Biochemist: The target is an autophagy-related protein 16 domain-containing protein from Phytophthora, with this sequence: MSSHHLDHSDGDRSPPPLPRSARSATSRRSTRAPRSPAGEIARLEQELRSTQATRATLFRDRDRLNDIVNRLNTELQDLERHRWGQEAEIRRLRTEIDDLQRASNGGSTQLIQDLRLQVDQQAAEIHDVNRWLARADQRLLVAEEDRDRLDRELDHSVEEAVQLRSQLDDHTHELQWTQDELALPIAA

The starting design is a 67-residue minibinder: MSDFDRLIAPMLARAESALDEISSSPGLDRGTPRGRRLIELFQEDIESLRARLRRSARRSRRRRRRR

Modelled complex:
Amino acid sequence: MSSHHLDHSDGDRSPPPLPRSARSATSRRSTRAPRSPAGEIARLEQELRSTQATRATLFRDRDRLNDIVNRLNTELQDLERHRWGQEAEIRRLRTEIDDLQRASNGGSTQLIQDLRLQVDQQAAEIHDVNRWLARADQRLLVAEEDRDRLDRELDHSVEEAVQLRSQLDDHTHELQWTQDELALPIAA
Amino acid sequence: MSDFDRLIAPMLARAESALDEISSSPGLDRGTPRGRRLIELFQEDIESLRARLRRSARRSRRRRRRR
């Protein structure tokens, strides 16, 4: 009885990312009969190591993405603060124009025209700032969505590790039970 | 030079740093459509920021040439 069924082939097809039939194939694979608890322990230990390496990568990538989200929030705050200052300057200029007009001073006509040009220039810059705000906000939205995806993948990796540990414990107990049954004087 | 133009160089530096971090992270670069979309958004905005900075530099040189 030394035939190794290399899992093969028929046993392990990396299912393509198709929606459903790959699950059925995977489920059918679990009915194959590798009967050694020590063999299952070795397989599960390798899967656990792989899961732990994947989790470390996900955590690092999520942490990097979170730093990027924080920098985008800083960029938004800088742009909003700049726009606030531009809006305050426009209000100041308009008040100065109104004061000059109220004084009914004909000598102020060129000054009023110069102040109106400054208002128009600030308003045009606010339009540009609003475009850059929209661009930064779009980058932030996509980064936050991807961070949230990585958080969900981390949660799933933790759940998978718990399940692998439980299966490892079960097969360890099976091995102990089998060794106790065979370790009587005739077991080797 | 406008006060907004003073924001452009820091914005560009932060965006370039972020794109480098995304591109050096395999899960962020190729792991999702959102990761690829994020790279595209950063690339587009970096090109726009570079163009704006070049226009600002040309205006500064023209103002300095006046007598």

Where do they meet?

Structural biologist: On two helical stretches of the target, Thr57 to His82 and Glu125 to Leu150, where hydrophobic residues such as Ile68, Leu79, Trp132 and Val142 lie among charged ones. The binder brings two helices and their connecting loop, and all its residues we discuss are numbered below 57. Every structure and binding change here is a computed prediction, not an observation.

Biochemist: What does G27S do? This loop glycine hydrogen-bonds to target Asp61 through its backbone.

Structural biologist: Predicted affinity is higher, so this becomes the baseline. Ser27 keeps that bond, adds a side-chain bond to Asp61 and a backbone bond to Arg149, and packs against Leu150. A small side chain probably helps seat the loop between the two target helices.

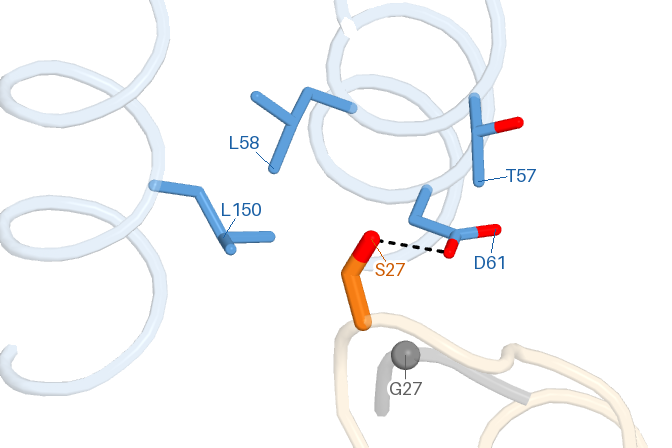
G27S near target Asp61 and Leu150, with the old side chain gray, the new one orange and target residues blue. Only one of the repeated predictions is pictured each time, with dashes for its possible hydrogen bonds; a bond that most other predictions lack is treated as absent in the text.

Biochemist: What about F4L, R34L, L38M and D45W together? Phe4 packs against target Leu79, His82, Val129 and Trp132, and Leu38 against Val142 and Ala143. Arg34 forms a salt bridge with Glu145, as Asp45 does with Arg135 and Arg139.

Structural biologist: The calculation strongly disfavors this mutant and finds no reliable binding pose. Removing those charge pairs and shrinking Phe4 could both hurt, but the mutations cannot be separated.

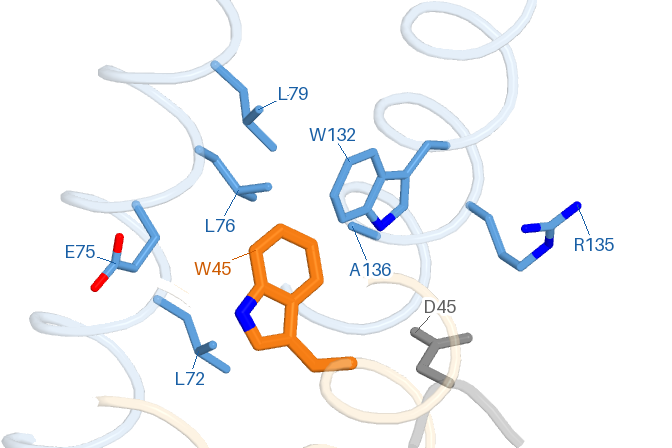
D45W with target residues including Leu72, Trp132 and Arg135.

Biochemist: And D45Y alone, replacing the aspartate between those two target arginines?

Structural biologist: Predicted affinity is far lower, again without a trustworthy pose. Tyrosine, like tryptophan, is bulky and uncharged, so I infer that the arginines need a compact, negative partner. Asp45 stays.

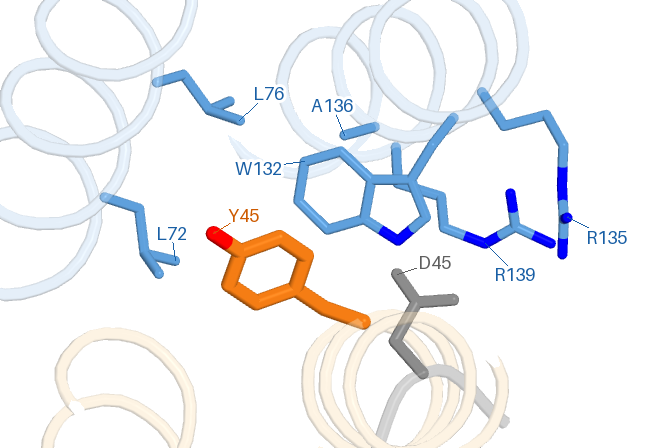
D45Y with target residues including Trp132, Arg135 and Arg139.

Biochemist: R52Y replaces the second-helix arginine that forms a salt bridge with target Asp128. How does it fare?

Structural biologist: The predicted effect is neutral, and the baseline stands. Tyr52 rests against Trp132, which binder Ile8 now also touches. The new packing may offset the lost salt bridge.

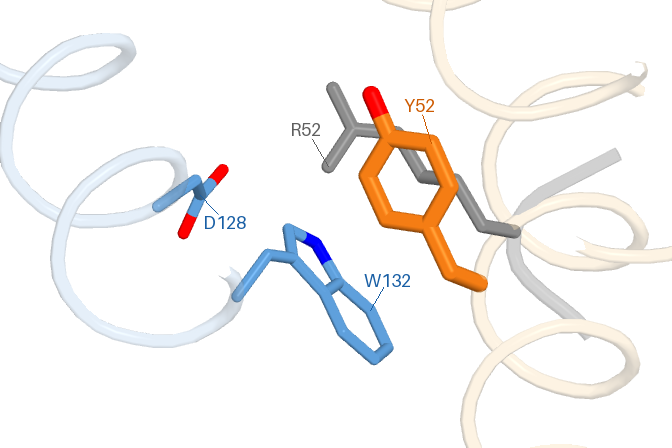
R52Y beside target Asp128 and Trp132.

Biochemist: Take P26S, F42L, S48L and L49F. Pro26 touches target Thr57, and Phe42 touches Leu72 and Arg139. Ser48 and Leu49 lie against Trp132, with Ser48 also hydrogen-bonding to Arg135.

Structural biologist: This mutant is disfavored by the calculation. Ser26 only grazes the target, Leu42 misses Leu72, and Leu48 trades its hydrogen bond and Trp132 contact for packing on Arg135. Phe49 still meets Trp132, but binder Ser24 and Ser25 lose their bonds to Arg64. Several small losses may add up.

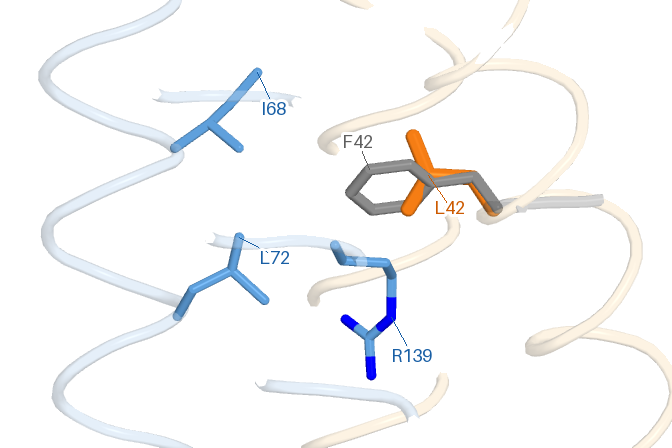
F42L near target Ile68, Leu72 and Arg139.

Biochemist: How about D3P, S25M, F42Y and R52Y? Asp3 brushes target His82, while Ser25 touches Asp61 and hydrogen-bonds to Arg64. Phe42 meets Leu72 and Arg139, and Arg52 pairs with Asp128.

Structural biologist: The predicted effect is positive, and all four enter the baseline. Met25 lies across Asp61, Arg64 and Leu65, and Tyr42 keeps only Arg139. Pro3 and Tyr52 make glancing contacts, while binder Ile8 gains Trp132. Methionine's long nonpolar chain is a plausible contributor, though this mutant does not isolate it.

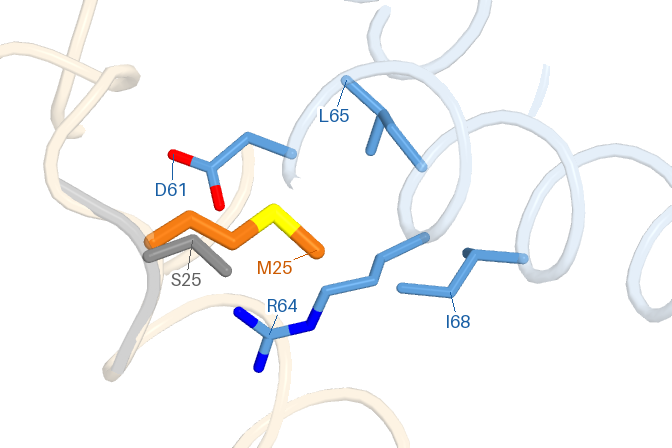
S25M with target Asp61, Arg64, Leu65 and Ile68.

Biochemist: In that baseline, Arg34 packs against target Arg149, positive beside positive. What does R34K do?

Structural biologist: Predicted affinity is essentially unchanged, so Arg34 remains. Lys34 makes no lasting contact with the target. Lost packing and eased repulsion may cancel out.

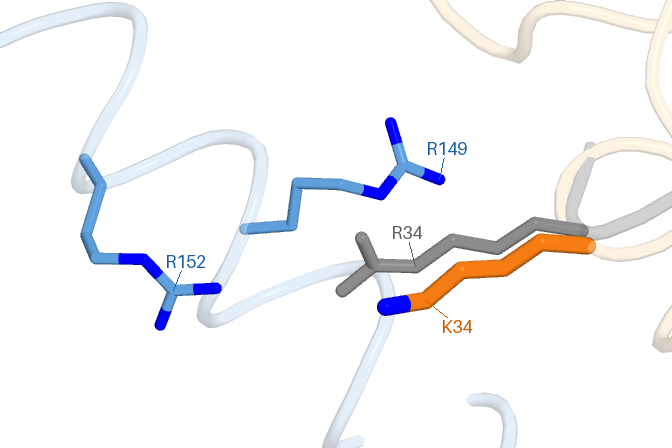
R34K near target Arg149 and Arg152.

Biochemist: And M25P, at the loop methionine covering target Asp61, Arg64 and Leu65?

Structural biologist: Predicted affinity falls, so Met25 stays. Pro25 has no stable hold on the target, and binder Ser24, Ala18 and Ile8 lose contacts with Arg64, Ile68 and Trp132, respectively. Proline probably lacks the reach, and its constrained backbone may shift the first helix.

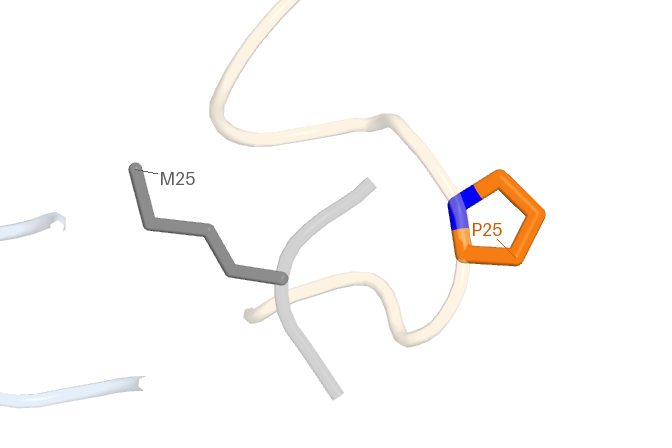
M25P, with the old binder laid onto the new pose and no target residue close enough to draw.

Biochemist: Consider M11L, M25S, S27P and Y42F. Met11 packs against target Glu75 and Leu79, Met25 covers the Leu65 patch, Ser27 bonds to Asp61, and Tyr42 touches Arg139.

Structural biologist: The predicted effect is strongly negative, and no dependable pose emerges. Ser25 and Phe42 were compatible with a pose earlier, so suspicion falls on the other two. Proline lacks the backbone NH that could donate a bond to Asp61, but M11L may also matter.

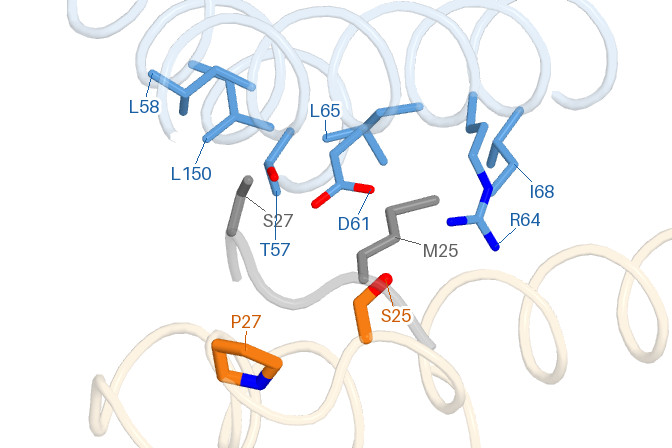
S27P and M25S laid onto the earlier design's pose, near target Asp61, Arg64, Leu65 and Leu150.

Biochemist: What happens with P26L, where the loop proline touches target Thr57?

Structural biologist: The calculation shows no real preference, so Pro26 is retained. Leu26 gives up Thr57 but gains a backbone hydrogen bond to Asp61, perhaps an even exchange.

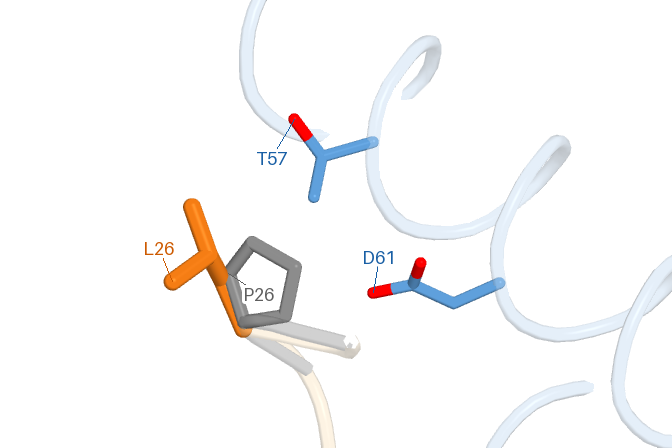
P26L beside target Thr57 and Asp61.

Biochemist: S27A removes the hydroxyl from the serine that bonds to target Asp61 and packs against Leu150. What follows?

Structural biologist: Predicted affinity stays about level, and the baseline keeps serine. Ala27 preserves the backbone bond and packs against Leu58, Asp61 and Leu150. That suggests the advantage over glycine comes from filling a small space or steadying the loop, with the hydroxyl optional.

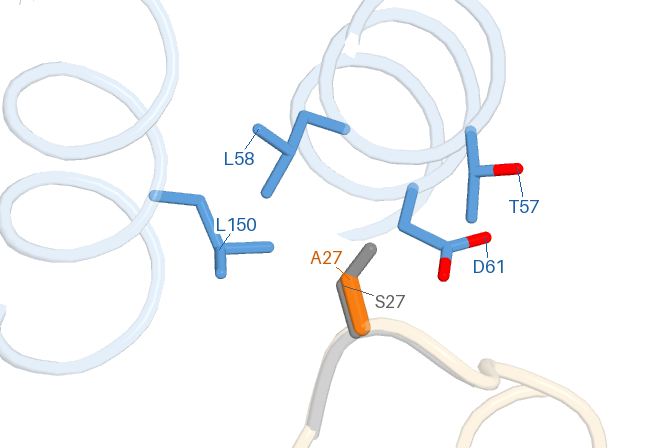
S27A among target Thr57, Leu58, Asp61 and Leu150.

Biochemist: What about R14V, S24A, S27E and L38I? Arg14 skims target Glu75, Ser24 bonds to Arg64, Ser27 bonds to Asp61, and Leu38 covers Val142 and Ala143.

Structural biologist: The calculation disfavors the combination. Val14 touches Arg71, but Ala24 lets go of Arg64 and Ile38 loses Ala143. Glu27 keeps its packing and gains a backbone bond to Arg149, yet loses both bonds to Asp61 and approaches Glu153. Repulsion in that acidic spot is plausible, though the other mutations may contribute.

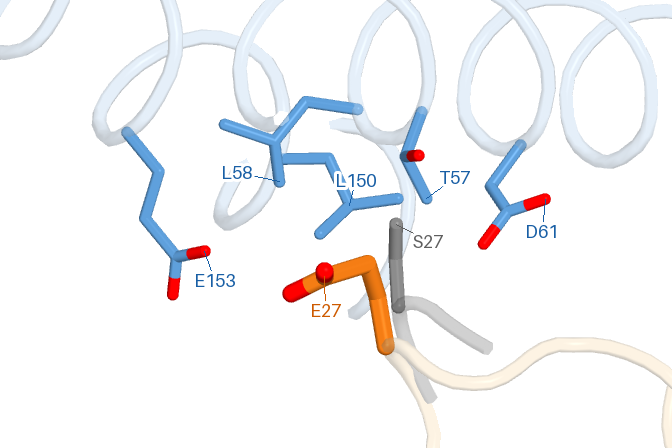
S27E with target residues including Asp61, Leu150 and Glu153.

Biochemist: Y42F alone restores the starting residue where tyrosine packs against target Arg139. Does it matter?

Structural biologist: The predicted effect is negligible, and Tyr42 stays. Phe42 keeps Arg139 and regains Leu72. Either ring seems to serve, so the hydroxyl is unlikely to explain the earlier gain.

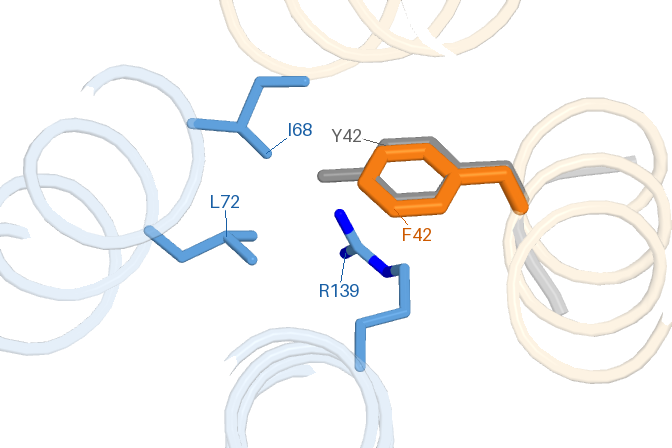
Y42F near target Ile68, Leu72 and Arg139.

Biochemist: And L41H? That second-helix leucine lies against target Gln138, Arg139 and Val142.

Structural biologist: Predicted affinity hardly moves, leaving the baseline as it is. His41 keeps only Gln138, and binder Glu44 loses its salt bridge to Arg135, while Ser48 bonds to that arginine and Tyr52 packs against Trp132. The contacts do not clearly explain why the losses are tolerated.

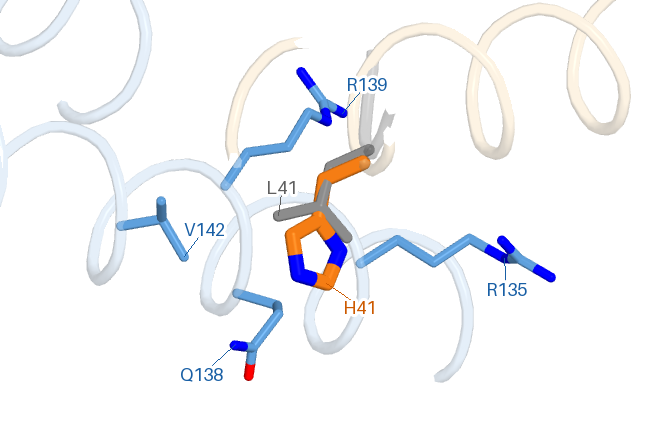
L41H with target Arg135, Gln138, Arg139 and Val142.

Biochemist: What does E44H do to the glutamate paired with target Arg135?

Structural biologist: It is neither favored nor disfavored by the calculation, so Glu44 remains. His44 hydrogen-bonds to Arg135 instead. With Asp45 already beside that arginine, a second negative charge may be dispensable.

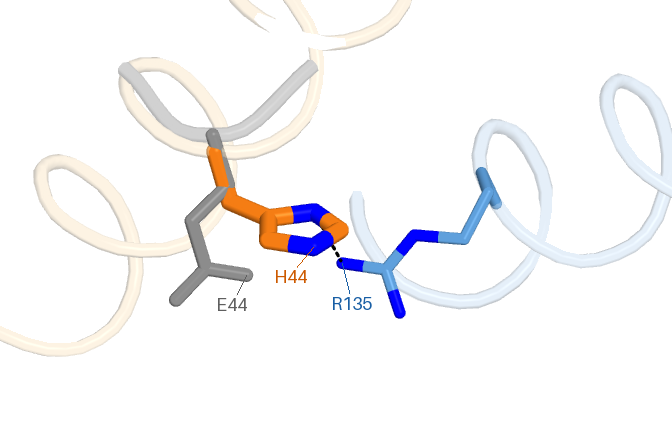
E44H beside target Arg135.

Biochemist: Which design comes out best overall?

Structural biologist: The one carrying D3P, S25M, G27S, F42Y and R52Y. It has higher predicted affinity than the start and a confidently modelled interface. Its sequence is: MSPFDRLIAPMLARAESALDEISSMPSLDRGTPRGRRLIELYQEDIESLRAYLRRSARRSRRRRRRR

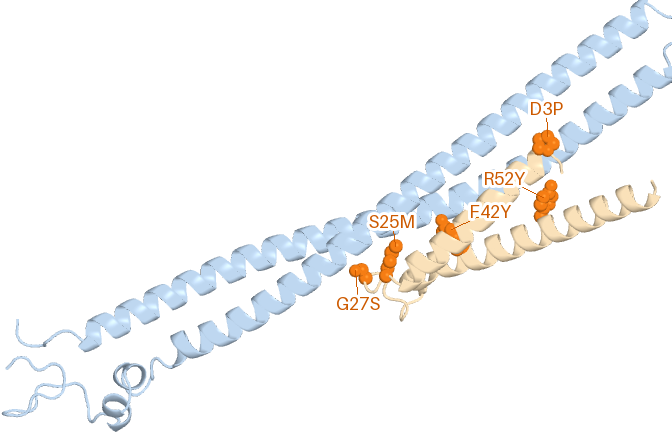
The final complex, with the target pale blue, the binder pale orange and side chains that differ from the start as orange spheres.

Biochemist: So what does this target want from a binder?

Structural biologist: The predictions favor Asp45 between target Arg135 and Arg139, a small serine or alanine at binder position 27 against Asp61 and Leu150, and probably a long nonpolar side chain like Met25 over Leu65. Binder position 42 takes either phenylalanine or tyrosine.

Hydrophobic contacts carry much of the remaining modelled interface, though their individual worth is untested. Binder Phe4, Leu7, Ile8, Met11 and Leu49 cover the region around target Leu79 and Trp132, Ala18 and Ile22 meet Ile68, and Leu38 meets Val142 and Ala143. Binder positions 26, 34, 41, 44 and 52 each tolerate the single substitution tried.

The predictions argue against a bulky aromatic at binder position 45 and proline at 25. Proline or glutamate at 27 also looks risky, although each appears only alongside other mutations.